Nanobody variants against a phosphotransferase system EIIB protein

The target is a phosphotransferase system EIIB component type 2/3 domain-containing protein from Lactobacillales.

Target sequence: MKIILVCCGSGVATSPQVANKINDFLADKELDDVVQAEPHPVETAKSRIETNPNIIVYVGIAPADDDLRETIEENNVTEIVGVPWLTGIGENEANAKVLAAVELATQKPTQ

Starting nanobody, numbered sequentially: EVQLVESGGGLVQPGGSLTLSCAASGFTSSSHFDAWYRQAPGKKRELVAGINRGGRIIYMDSVKGRFTISRDNAKNSVYLQMNSLRAEDTAVYYCARWEYDPETGEEEFHWGQGTLVTVSS

Predicted structure:
Amino acid sequence: MKIILVCCGSGVATSPQVANKINDFLADKELDDVVQAEPHPVETAKSRIETNPNIIVYVGIAPADDDLRETIEENNVTEIVGVPWLTGIGENEANAKVLAAVELATQKPTQ
Amino acid sequence: EVQLVESGGGLVQPGGSLTLSCAASGFTSSSHFDAWYRQAPGKKRELVAGINRGGRIIYMDSVKGRFTISRDNAKNSVYLQMNSLRAEDTAVYYCARWEYDPETGEEEFHWGQGTLVTVSS
């Protein structure tokens, strides 16, 4: 199971809301048995990405800071900013970024 | 040169009120999302309130009913009215603008310098 890690901070309920919208999109594309979005506190993101190779996407409510961005890049995780799912502006492009990341991560290797 | 400048922070007692202002300059296009974020000591930055291009408003749950975001497009300014302030609202508050290019899919975040709000008796 591949994971989209959704981290929108603490004290705000936006991570579950964004995760739900992404999971609804994945179910509509019949991908919900391959990948799921999981909401978690942003303070846990670095450790989770470093220890779980099934994390393919990081979604934050703002761009990752330098420390987290380094971890994202070192682990070949795709960063997507989650504002489109909150606002409804650019949601189709954000969903397309999710699809592209899922297709890359689920390509069948040969040889 | 693009710029976001916050003002209105200060020291206030619990139950008090403050109005934060954010003036934007140098932008060549309309904002797609204007927002206030805050960062308390030892915490990551979090979204407090946002208003999109069409006027849809989002609040974090703990500020809903106490804070009001508004925008004056003629003055290119965004405001945060903060009422019934609590100690947990103590933070540096940042104005932000998210811009999106539908032709390229490119996104840009712009941040102000931050303004300190301290809620203490």

All structures and binding effects described here are computed predictions, not laboratory measurements.

1. Problem: What does Phe109→Tyr in the binder's CDR3 loop do? Solution: It is predicted to weaken binding, so the starting design remains the incumbent, the best so far. Phe109 rests on a nonpolar target patch of Pro63, Val81 and Val83, whereas tyrosine loses Val83. The added hydroxyl probably suits this patch poorly.

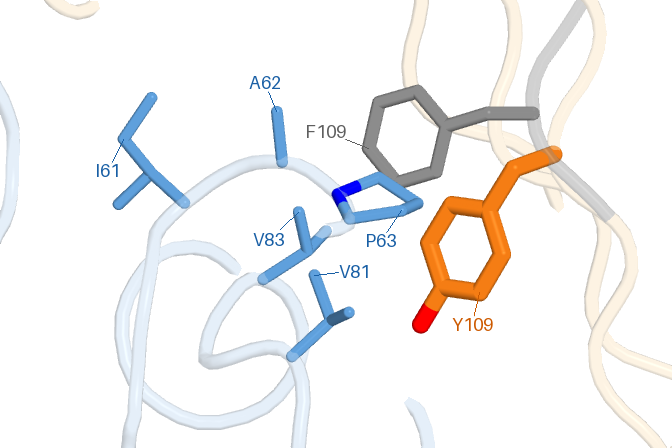
Phe109→Tyr beside target Pro63, Val81 and Val83, with the old side chain gray, the new one orange and target residues blue. In every panel, a dashed line is a polar contact in that particular model; a bond that most other predictions lack is treated as absent in the text.

2. Problem: How do His32→Tyr and Phe33→Tyr in CDR1 fare together with Ile58→Leu in CDR2? Solution: The variant ranks worse and is dropped. In the incumbent, His32 grazes target Ile89, Phe33 lies against target Val83 and Thr87, and Ile58 meets target Leu86. The variant cannot be placed reliably, and no single edit can be blamed.

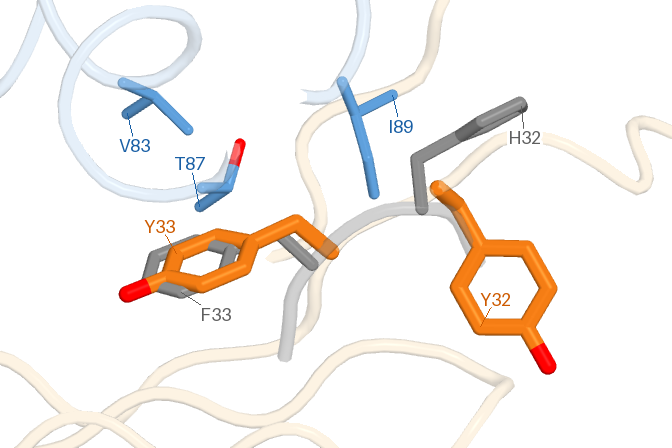
Phe33→Tyr and His32→Tyr near target Val83, Thr87 and Ile89.

3. Problem: What follows from Asn52→Tyr in CDR2? Solution: The predicted loss is large, and the incumbent stays. Asn52 sits against target Thr87 and Ile89, where an aromatic ring may be too bulky, though there is no dependable model of the bound variant to confirm this.

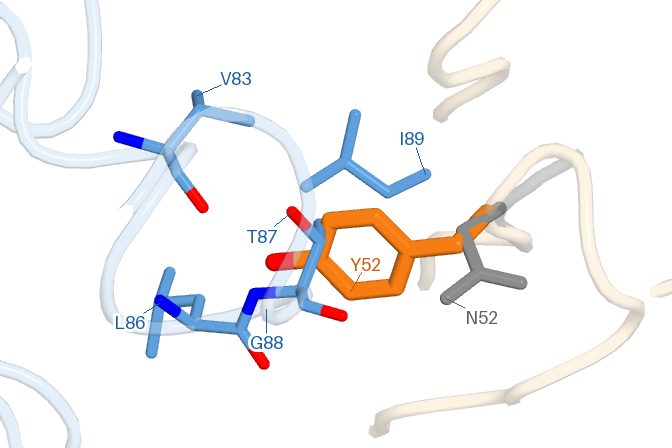
Asn52→Tyr overlaid on the incumbent's pose, near target Leu86, Thr87 and Ile89.

4. Problem: How does Trp98→Tyr in CDR3 compare with the incumbent? Solution: It ranks about the same and is not adopted. The smaller ring keeps target Val83 and Pro84 but loses Ile89. A new hydrogen bond from binder Tyr100 to target Glu93 may offset that loss.

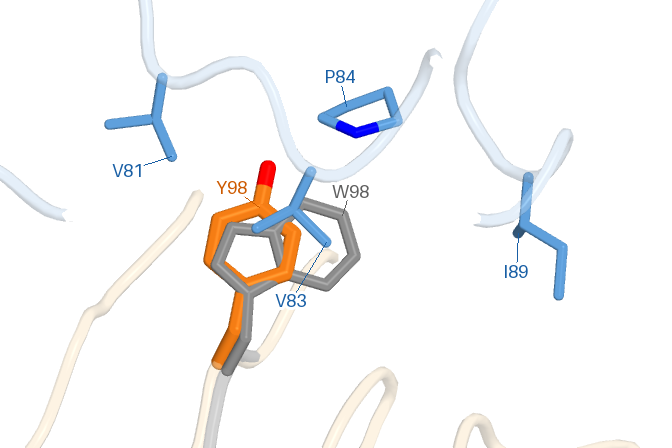
Trp98→Tyr with target Val83, Pro84 and Ile89.

5. Problem: What is the effect of Phe109→Asn? Solution: The predicted effect is strongly negative, so phenylalanine stays. No trustworthy bound arrangement emerges, but a short polar amide is presumably a poor substitute for a ring covering target Pro63, Val81 and Val83.

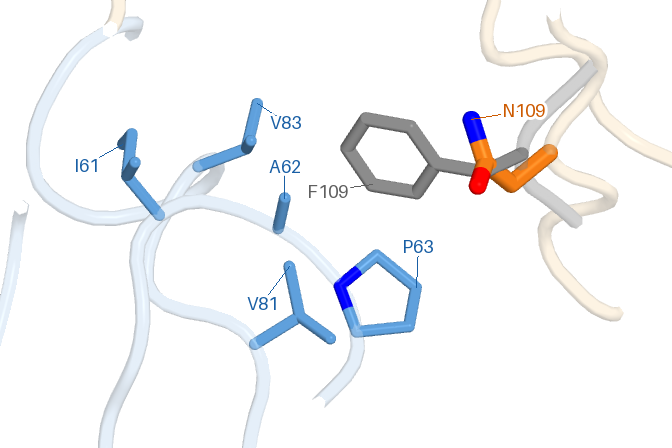
Phe109→Asn overlaid on the incumbent's pose, beside target Pro63, Val81 and Val83.

6. Problem: Where does Phe109→Ala rank? Solution: It ranks worse and is set aside. Its position on the target is uncertain. Alanine is nonpolar, but its methyl group is probably too small to cover the patch that phenylalanine spans.

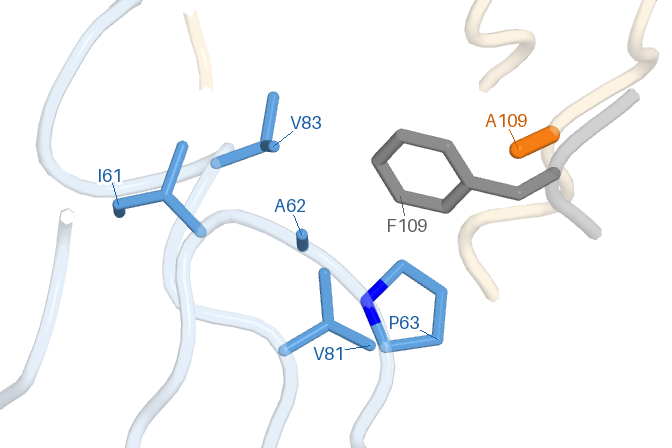
Phe109→Ala with target Pro63, Val81 and Val83.

7. Problem: What happens with Phe109→Arg? Solution: Binding is predicted to weaken greatly, and the incumbent stands. The modelled complex is unreliable, although putting a charge against the target's proline and valines is likely to be costly.

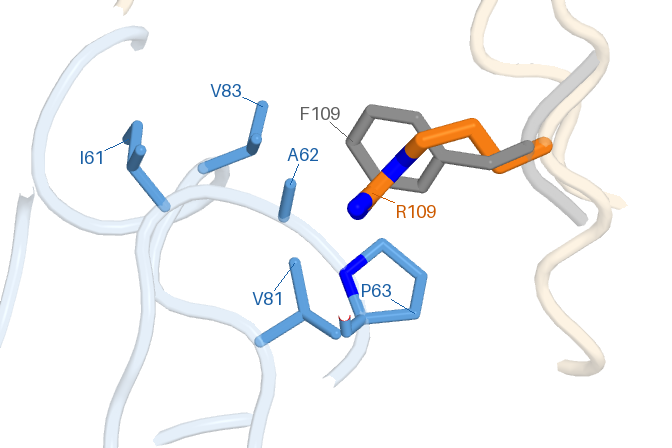
Phe109→Arg overlaid on the incumbent's pose, near target Pro63, Val81 and Val83.

8. Problem: How does the design respond to Tyr100→Val in CDR3? Solution: The result is a predicted loss, and the edit is discarded. Tyr100 lies against target Gly90 and Glu93. A short, branched valine may not reach them, but the variant's placement is too doubtful to tell.

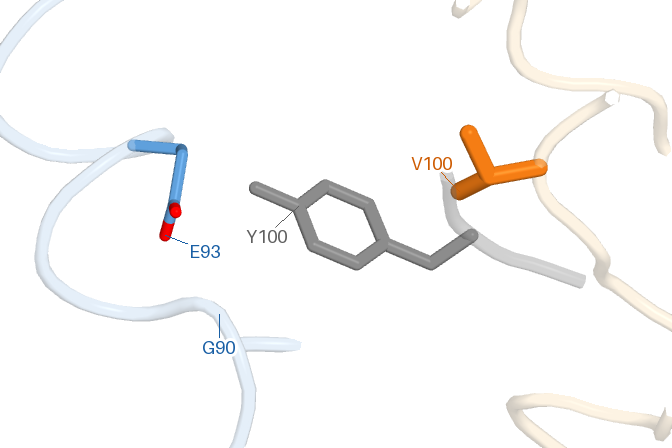
Tyr100→Val beside target Gly90 and Glu93.

9. Problem: What does Asn52→Thr do in CDR2? Solution: It brings a large predicted gain, and the variant becomes the incumbent. Threonine keeps the contact with target Thr87, though not with Ile89 in this model. Elsewhere, binder Glu46 and Arg56 gain hydrogen bonds to the backbone of target Ser10 and Leu86, respectively. The compact, branched side chain may let the binder settle more favorably against the target.

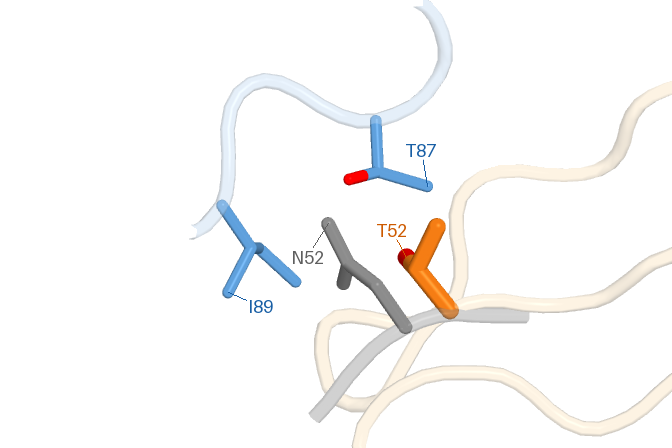
Asn52→Thr with target Thr87 and Ile89.

10. Problem: With Thr52 in place, how does Arg56→Lys in CDR2 fare? Solution: Predicted binding is essentially unchanged, and arginine stays. Arg56 hydrogen-bonds to the backbone of target Leu86 and Thr87 and leans on Thr87. Lysine keeps only the Leu86 bond, while binder Tyr100 gains contact with target Ile89. Either long hydrogen-bond donor seems adequate.

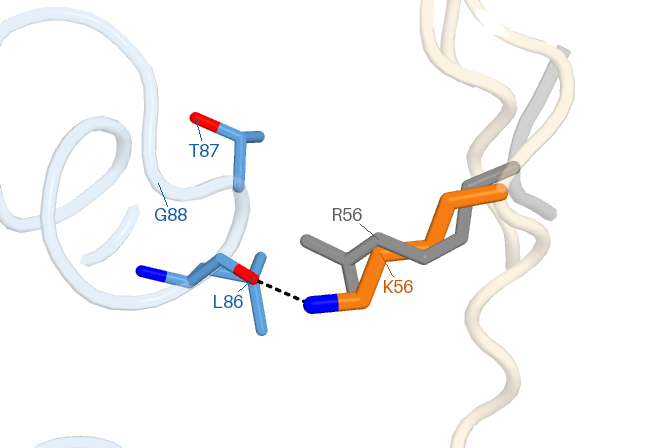
Arg56→Lys near target Leu86, Thr87 and Gly88.

11. Problem: What does Trp98→Tyr do in the design carrying Thr52? Solution: Here it ranks worse, so tryptophan is retained. Tyrosine again holds target Val83 and Pro84 and gives up Ile89. Unlike in trial 4, no new hydrogen bond appears, which may explain the difference.

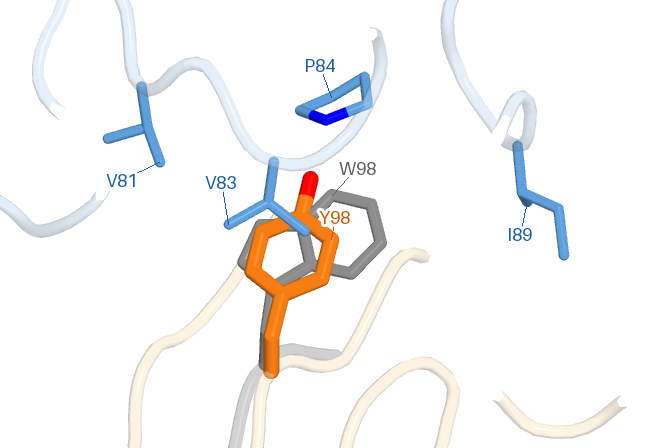
Trp98→Tyr beside target Val81, Val83, Pro84 and Ile89.

12. Problem: How does His32→Tyr in CDR1 perform alone? Solution: It is predicted to strengthen binding and is carried forward. His32 rests on target Ile89 in the incumbent, whereas tyrosine only brushes it, and binder Tyr100 picks up contact with that isoleucine. The benefit may be indirect, since the edited residue's own contacts do not explain it. The loss in trial 2 may thus reflect the accompanying edits or the different background.

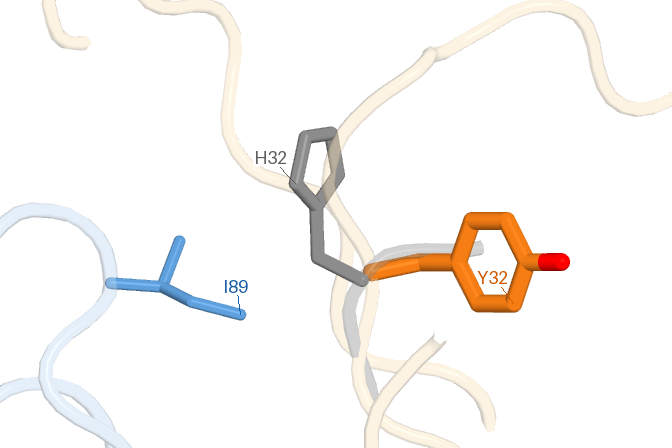
His32→Tyr next to target Ile89.

13. Problem: What comes of Phe109→Trp? Solution: The variant ranks far worse and is rejected. Both rings contact target Ala62, Pro63, Val81 and Val83. However, binder Thr52 and Trp98 lose target Ile89, and binder Lys44 loses its packing against target Asp65. Binder Tyr32 does gain packing with target Ile89, and binder Tyr100 a hydrogen bond to target Glu93. The larger ring may shift the binder enough to disturb distant parts of the interface.

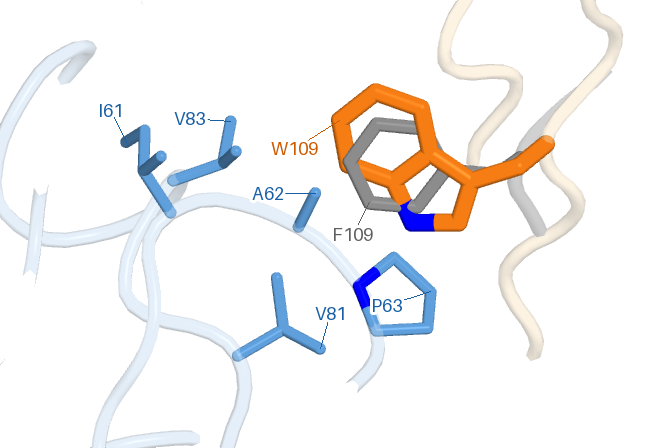
Phe109→Trp with target Ala62, Pro63, Val81 and Val83.

14. Problem: What is the joint effect of Gly54→Glu and Arg56→Lys in CDR2 and Tyr100→Phe in CDR3? Solution: The predicted effect is positive, and all three enter the incumbent. Glu54 grazes target Ile89, where glycine made no steady contact, and Lys56 preserves the bond to the backbone of target Leu86. Phe100 keeps target Ile89 and Gly90 and adds Glu93, suggesting that the hydroxyl is dispensable. Binder Glu107 gains packing with target Val81, as does binder Trp111 with target Pro63. In exchange, binder Tyr37 and Phe109 lose packing with target Ile61 and Ala62, respectively, and binder Glu46 loses its bond to target Ser10. No single edit can be credited.

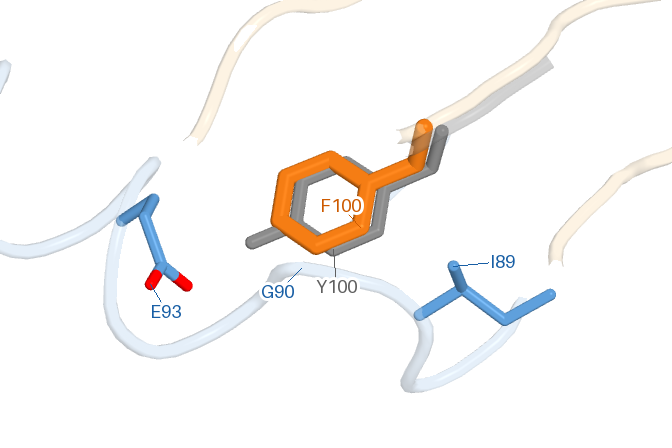
Tyr100→Phe beside target Ile89, Gly90 and Glu93.

15. Problem: How do Phe100→Asn, Gly105→Arg and Phe109→Leu, all in CDR3, fare together? Solution: They cause a large predicted loss, and none is kept. Asn100 only skims target Ile89, Gly90 and Glu93, while Leu109 keeps target Pro63 but loses Val81. Binder Asp61 and Glu107 also lose target Ala13 and Val81, respectively. Arg105 forms a salt bridge with target Glu93, which glycine hardly reached. Removing both rings plausibly outweighs that bridge, although the edits are not separated here.

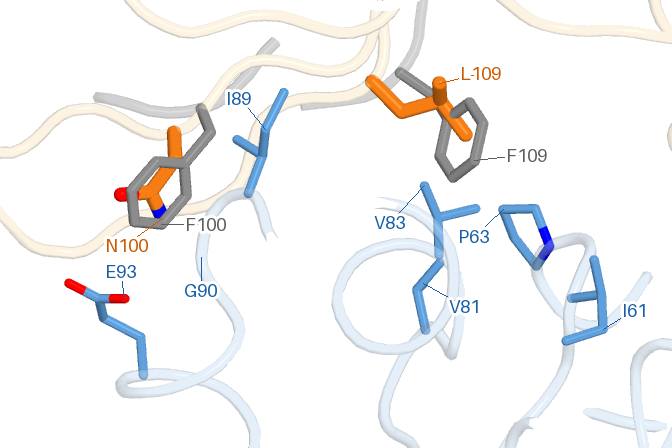
Phe100→Asn and Phe109→Leu with target Pro63, Val81, Ile89, Gly90 and Glu93.

16. Problem: What does Thr52→Asn do to the incumbent? Solution: It is predicted to weaken binding, so threonine stays. In this design Thr52 nestles against target Thr87 and Ile89, while asparagine makes only glancing contact with Thr87. Threonine's methyl group probably suits this partly nonpolar spot better than an amide does, in keeping with the ranking in trial 9.

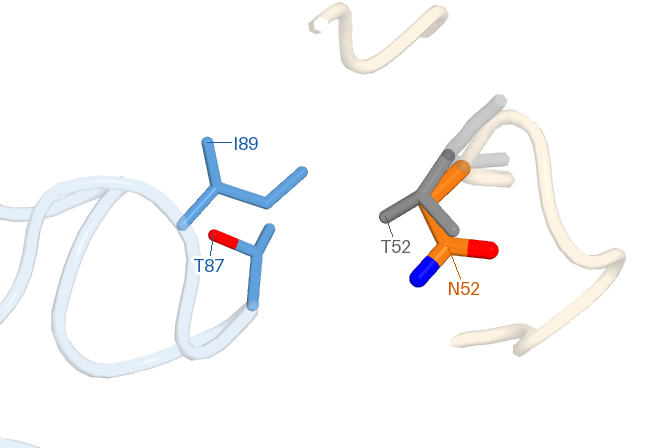
Thr52→Asn near target Thr87 and Ile89.

The best design overall comes from trial 14 and carries His32→Tyr, Asn52→Thr, Gly54→Glu, Arg56→Lys and Tyr100→Phe. It ranks far better than the start, and its interface is predicted with confidence.

Final sequence: EVQLVESGGGLVQPGGSLTLSCAASGFTSSSYFDAWYRQAPGKKRELVAGITREGKIIYMDSVKGRFTISRDNAKNSVYLQMNSLRAEDTAVYYCARWEFDPETGEEEFHWGQGTLVTVSS

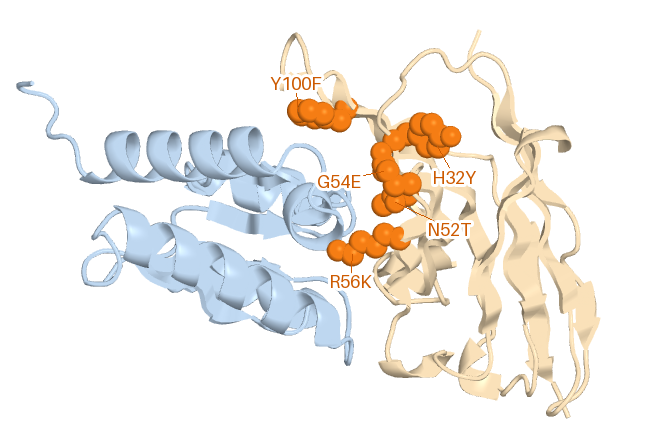
The final complex, with the target pale blue, the binder pale orange and side chains that differ from the start as orange spheres.

Against this target, the predictions favor well-fitted aromatic rings in the binder's CDR3. Phenylalanine at 109, over target Pro63 and Val81, outranks every replacement tried. Tryptophan at 98 spans target Val83, Pro84 and Ile89, and tyrosine at best matches its ranking. Position 100 appears to need a ring, phenylalanine or tyrosine, near target Ile89, Gly90 and Glu93.

In CDR2, the predictions favor a compact threonine at 52 against target Thr87 and accept lysine or arginine at 56 to reach the backbone of target Leu86. In CDR1, they prefer tyrosine to histidine at 32. The best design also retains binder Phe33 on target Val83 and Thr87, and binder Ile58 on target Leu86. Its framework supplies a hydrogen bond from Tyr37 to the backbone of target Ile61 and a salt bridge from Lys44 to target Asp65, while CDR3 Glu107 pairs with target Lys97, though no trial edits these three positions.

The models disfavor smaller, larger, more polar or charged side chains at binder position 109, tyrosine or asparagine at 52, and valine at 100.